Scientist: Our target is a bacterial YdhG-like domain-containing protein, and the site is a largely helical surface with some adjoining loop residues. The binder is a nanobody, numbered sequentially rather than by an antibody scheme.

Target: MEKEKTVEAYLTKNENWRNELEKLRAILLRTELTEAIKWGIPTYMAHGKKILAMGAFKHHVALWFHNGVFLKDEKNVLINANEEKTRGLRQWRFASADEIDADLVYRYVLEAIQNQKEGKEIKPESKKISMPVELKEALDTDKELKSEFFALSPGKQKEYAEFIGSAKQESTRNTRLEKCKPIILTSKGLHEKYRK

Starting nanobody: DVQLVESGGGLVQAGGSLRLSCAASGFTLSSYYMYWGRQAPGKGREWVSGIFQKSGDTAYASSVKGRFTISRDNAKNTLYLQMNNLKPEDTALYYCARQERVGGRAKTYWGQGTQVTVSS

Backbone model:
Amino acid sequence: MEKEKTVEAYLTKNENWRNELEKLRAILLRTELTEAIKWGIPTYMAHGKKILAMGAFKHHVALWFHNGVFLKDEKNVLINANEEKTRGLRQWRFASADEIDADLVYRYVLEAIQNQKEGKEIKPESKKISMPVELKEALDTDKELKSEFFALSPGKQKEYAEFIGSAKQESTRNTRLEKCKPIILTSKGLHEKYRK
Amino acid sequence: DVQLVESGGGLVQAGGSLRLSCAASGFTLSSYYMYWGRQAPGKGREWVSGIFQKSGDTAYASSVKGRFTISRDNAKNTLYLQMNNLKPEDTALYYCARQERVGGRAKTYWGQGTQVTVSS
Repeated sequence: MEKEKTVEAYLTKNENWRNELEKLRAILLRTELTEAIKWGIPTYMAHGKKILAMGAFKHHVALWFHNGVFLKDEKNVLINANEEKTRGLRQWRFASADEIDADLVYRYVLEAIQNQKEGKEIKPESKKISMPVELKEALDTDKELKSEFFALSPGKQKEYAEFIGSAKQESTRNTRLEKCKPIILTSKGLHEKYRK
Repeated sequence: DVQLVESGGGLVQAGGSLRLSCAASGFTLSSYYMYWGRQAPGKGREWVSGIFQKSGDTAYASSVKGRFTISRDNAKNTLYLQMNNLKPEDTALYYCARQERVGGRAKTYWGQGTQVTVSS
């Protein structure tokens, strides 16, 4: 499936959720966030860093907060849909436009931006992991990839490092790295597709 | 007591205009996100336009953008929807709403609505 190149194309592709997505989009664009498409998903950034994304599923729309673990979430609206696999990612799901509390969403987004400005981040455990040079260089030059990689659980980080680093040939390590990049950017572990 | 009373609906020819009003009582309108929604026969409720509490920034669904204008008069505690270039597909029960949260979920508080019927 081709990835959507614009947010408008994403909305058109997801017409049955367009009203909900438009309501969310209007809230997000009131903030300092800039809007982009990353891997076919509407993504919202501040100061070059991913704050959240929005998207549609079969039965709901959702917001994904990149570092949602640092949100106070006093109203308990956030879930960690991949509790075994991510430490920082949190989702907020909506089944209709009426469920979208515009004021509360706006306040959560402002908190997420502020948390990023304050430097709140999950500390990587990579100093215990034997990091292949190819992976280290990719993480040092691609801040989005770095952010997504270190948001993964230590076990998932180790899976990628071992998969890439176990190859003896540099060309094979680079080929494996390129295969891993899109998987990392969806906040999944290397073996997610093999669990079933 | 929180009350929202919509008025200004009616029958209008396609291409015409109407101005809806929503008188709010029991709360300060500018302290909440307020919006207009509509429900046509056989359809679910649809968000049409919202106005943010502090800033007064406005937002519109694409189906009405450029034709409808949401506004408020804080001195009268009243929300408005100016509807221009009306189309038959705009026919619906229009209601104003205040977002209210119960148990961490959004819940909409709205009035009885005002009927808008656009003839061809």

Colleague: All the structures and binding effects here are model predictions, so experiments might show something different.

Scientist: With the starting design as our reference, what does D57Y/Q99M do?

Colleague: Predicted affinity is much lower. Binder D57 forms a salt bridge with target R30, while binder Q99 rests against target D101 and hydrogen-bonds to the backbone of A102. The variant has no reliable placement. Losing either polar interaction could explain that, but the two substitutions aren't separated.

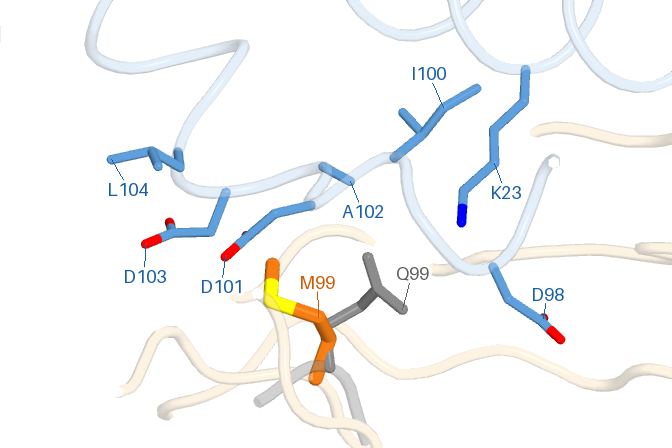
Q99M overlaid on the reference pose near target D101 and A102, with the old side chain gray, the new one orange and target residues blue. Only one of the repeated predictions is pictured each time, with dashes for its possible hydrogen bonds; the text goes by what most predictions agree on, which may be fewer bonds.

Scientist: How about R101F?

Colleague: That variant is far less likely to bind, by the model. Binder R101 pairs with target D101 and lies against L104, though it is close to the target's positive K75. Phenylalanine gives up the salt bridge, which this reference may depend on, and no convincing complex emerges.

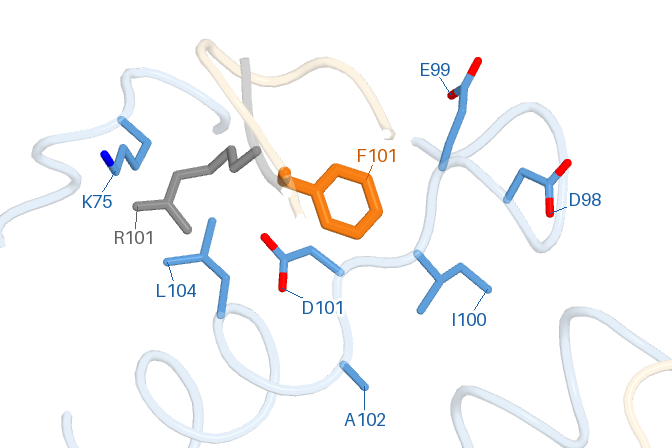
R101F beside target K75, D101 and L104.

Scientist: And F52W, in CDR2?

Colleague: The modelled interface deteriorates sharply. Binder F52 nestles against target I27, R30 and A102. Tryptophan may be too bulky for that patch, although its own contacts are too uncertain to read.

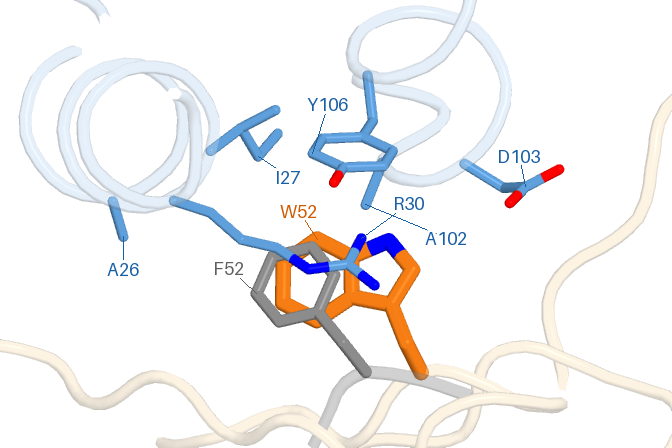
F52W with target I27, R30 and A102.

Scientist: What happens with T108D, in CDR3?

Colleague: It is computed to be strongly unfavorable. Binder T108 only grazes target D98. Aspartate would put one negative charge beside another, a plausible reason why the variant finds no dependable fit.

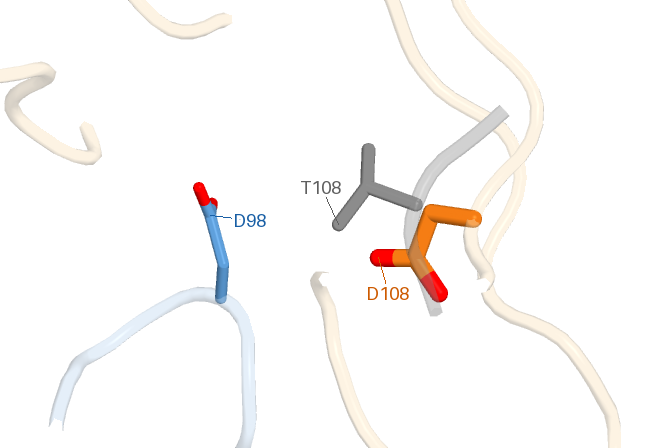
T108D overlaid on the reference pose beside target D98.

Scientist: What about Q53S?

Colleague: Predicted affinity is higher, so this becomes the reference. Serine keeps glutamine's hydrogen bond to target D103. Elsewhere, binder Y33 gains contact with target K23, and binder W110 with target D98. Perhaps the shorter side chain lets the nanobody settle closer.

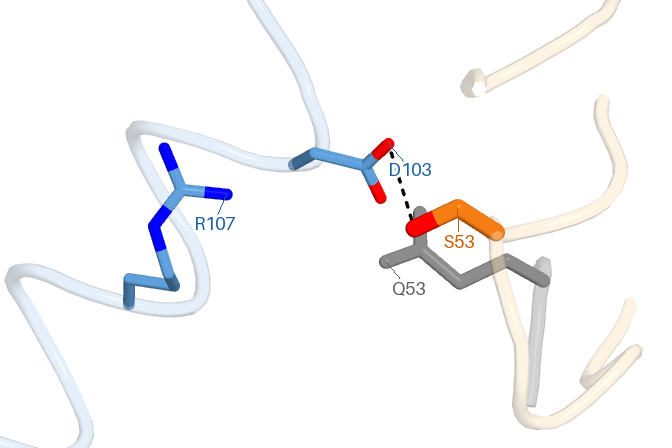
Q53S near target D103 and R107.

Scientist: Suppose we add S55Q/R101F.

Colleague: The modelled interface improves greatly, and both substitutions join the reference. Binder S55 hydrogen-bonds to target R30, which Q55 merely brushes. Before the change, binder R101 forms salt bridges with target D101 and D103 but sits near the target's positive R107. F101 instead lies against target K75, V77, D101 and L104, with a backbone hydrogen bond to D101.

Scientist: How does that square with R101F on its own?

Colleague: Context evidently matters. The ring appears to suit this partly hydrophobic patch, but it now has S53 and Q55 alongside it in the binder. Either might enable the fit, so phenylalanine can't take sole credit.

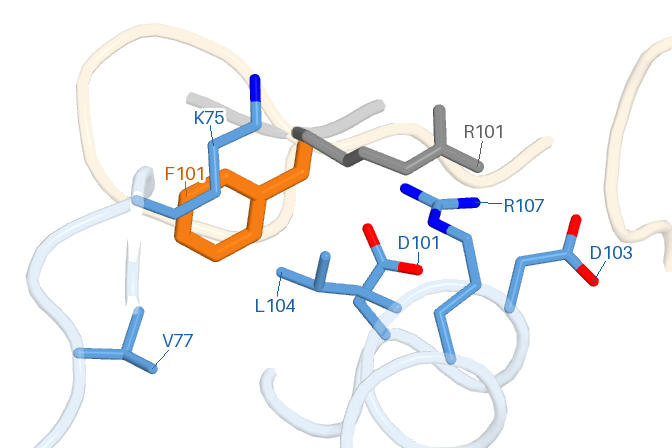
R101F among target K75, V77, D101 and L104.

Scientist: What does T108N do?

Colleague: It is expected to enhance affinity, and it is carried forward. Threonine's glancing contact becomes a hydrogen bond to the backbone of target D98. Unlike aspartate, asparagine offers a neutral side-chain donor. Binder Y35 and Q99 lose their hydrogen bonds to that same target residue, apparently an acceptable trade.

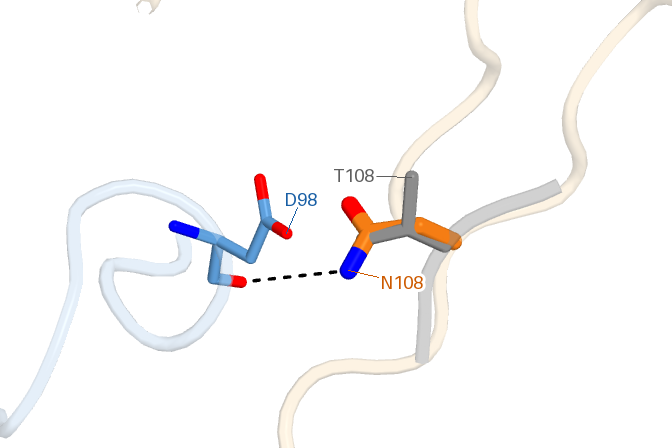
T108N next to target D98.

Scientist: And Y33F/N108Y?

Colleague: Predicted affinity is far lower, with no trustworthy arrangement of the complex. Binder Y33 leans on target K23 and A102 and makes a backbone hydrogen bond to D103. Phenylalanine keeps its ring but drops the hydroxyl, while a bulky tyrosine replaces the amide bonded to target D98. Either change could be responsible.

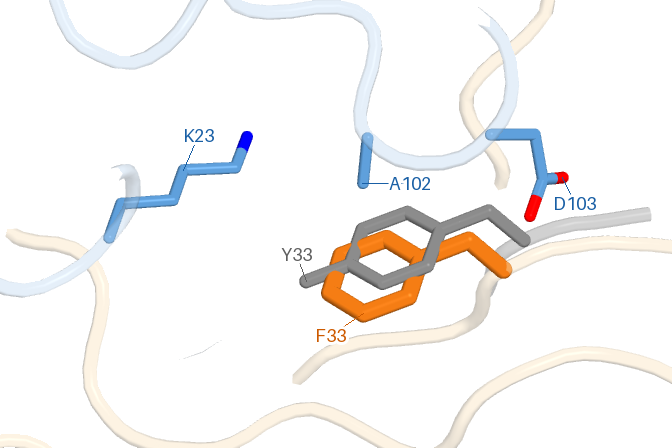
Y33F with target K23, A102 and D103.

Scientist: How does E100R/F101R fare?

Colleague: By the model, it is much less likely to bind. Binder E100 hardly reaches target D101, whereas F101 covers the patch around target V77 and L104. The new contacts are unclear, but losing the ring or adding positive charges near target K75 could be costly.

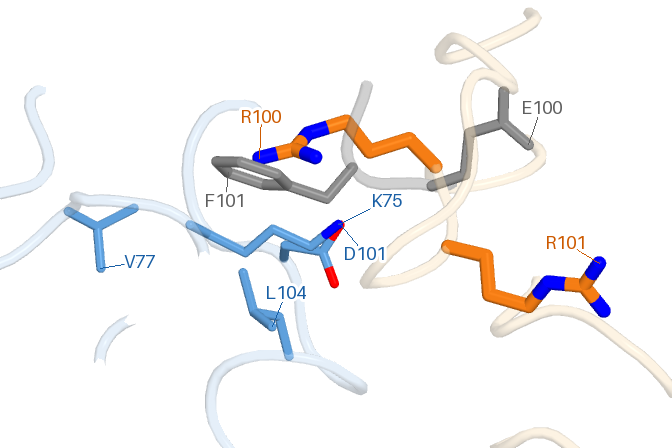
E100R/F101R overlaid on the reference pose near target K75, V77, D101 and L104.

Scientist: What about F101Y/N108R?

Colleague: The pair is computed to be highly unfavorable, and its position on the target is unresolved. Tyrosine would bring a hydroxyl to the patch around target L104. Arginine could attract target D98, yet may be too long to reproduce asparagine's bond to the backbone. We can't apportion the blame.

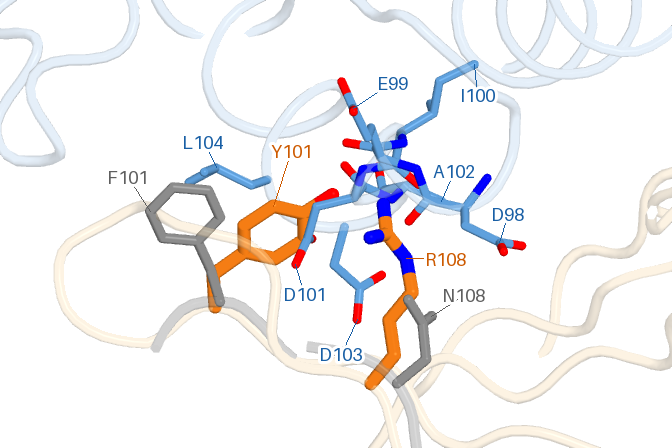
F101Y/N108R overlaid on the reference pose near target D98, D101 and L104.

Scientist: And Y32F, in CDR1?

Colleague: Predicted affinity is essentially unchanged, so the reference keeps Y32. Both rings only skim target D103, suggesting that the hydroxyl contributes little.

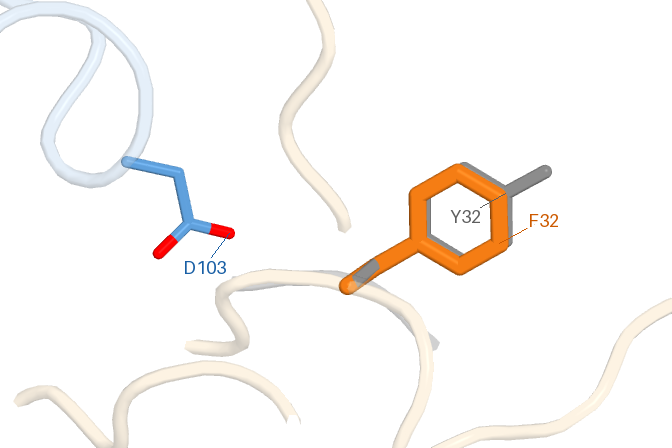
Y32F beside target D103.

Scientist: What comes of F52E/Q99E?

Colleague: The modelled interface deteriorates severely, leaving no credible placement. Glutamate at binder position 52 would put a charge against the nonpolar target I27 and A102. Binder Q99 hydrogen-bonds to the backbone of target I100 and A102, and glutamate there would lack the amide donor while facing the target's acidic D101. Both are plausible liabilities.

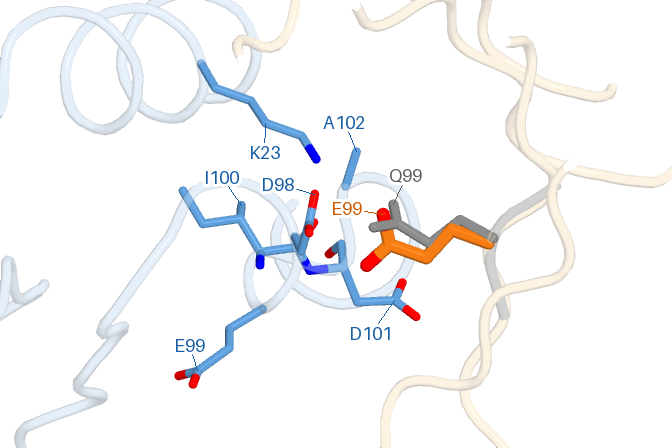
Q99E overlaid on the reference pose near target I100, D101 and A102.

Scientist: How about F52Y?

Colleague: It is about as likely to bind, by the model, and F52 stays. Tyrosine retains contact with target R30 and A102 but loses I27. A ring of similar size seems sufficient.

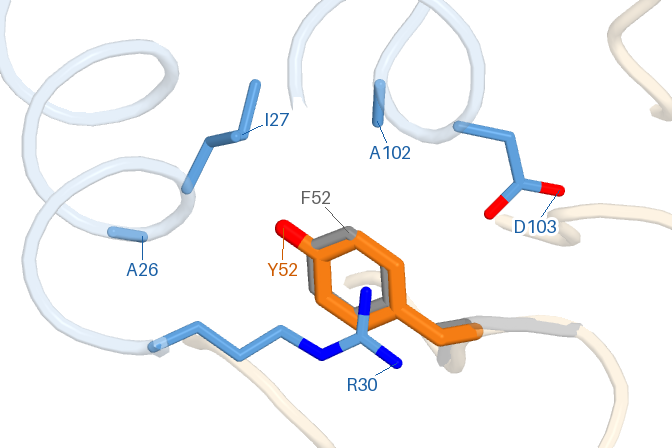
F52Y near target I27, R30 and A102.

Scientist: What does F52L/N108Y do?

Colleague: It is expected to reduce affinity substantially, and the new contacts can't be assigned. Leucine removes the flat ring against target I27, R30 and A102, and tyrosine replaces the amide bonded to target D98. Both variants containing N108Y fare poorly, which casts suspicion on it without isolating it.

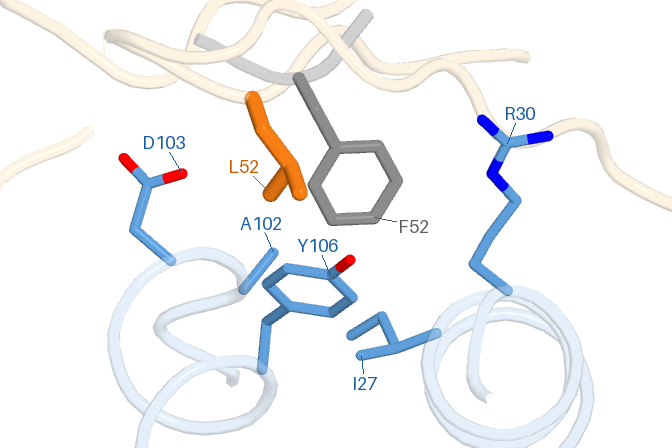
F52L among target I27, R30 and A102.

Scientist: And Y33V?

Colleague: Predicted affinity is much lower, with no well-defined complex. Short, branched valine probably cannot span target K23 and A102 as the tyrosine ring does.

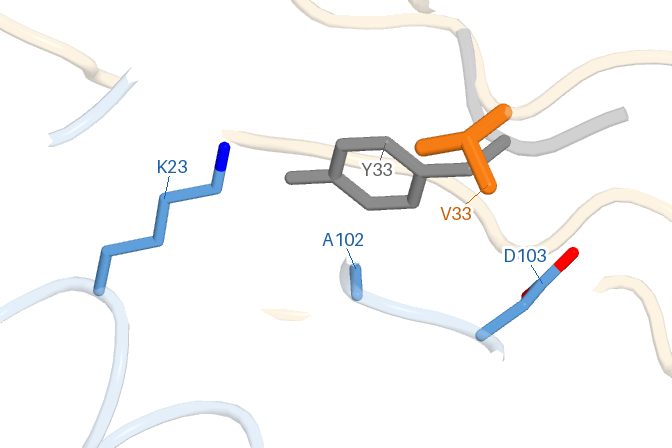
Y33V near target K23, A102 and D103.

Scientist: Which design comes out best overall?

Colleague: The one carrying Q53S/S55Q/R101F/T108N. Its modelled interface is confident, and its predicted affinity is far higher than the starting design's.

Its sequence is: DVQLVESGGGLVQAGGSLRLSCAASGFTLSSYYMYWGRQAPGKGREWVSGIFSKQGDTAYASSVKGRFTISRDNAKNTLYLQMNNLKPEDTALYYCARQEFVGGRAKNYWGQGTQVTVSS

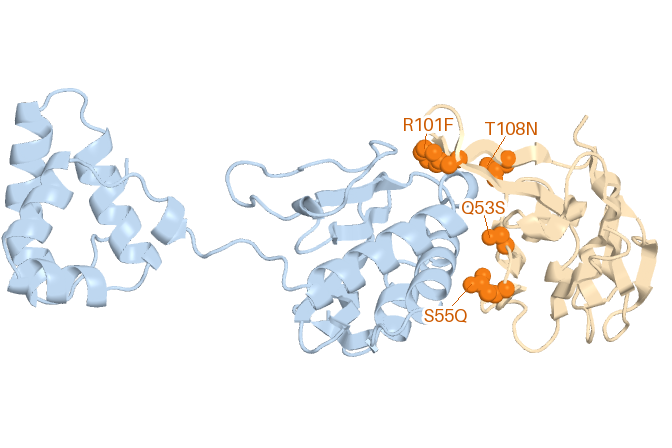
The whole final complex, with the target pale blue, the binder pale orange and side chains that differ from the start as orange spheres.

Scientist: So what does this target want from a binder?

Colleague: The predictions favor aromatic packing surrounded by well-matched polar groups. Binder Y33 covers target K23 and A102, and phenylalanine or tyrosine at 52 meets target R30 and A102. Binder F101, when accompanied by S53 and Q55, covers target V77 and L104.

Along the target's acidic stretch from D98 to D103, they favor neutral hydrogen-bonding side chains: a small serine at binder position 53 and amides at 99 and 108. Salt bridges join binder D57 to target R30 and binder R45 to target D98. The binder's W47 and S62 also engage target E22, though no variant probes the framework contacts.

The model argues against tryptophan at 52, valine at 33 and aspartate at 108. Acids at 52 or 99 and large side chains at 108 also look risky, but that evidence comes only from paired substitutions.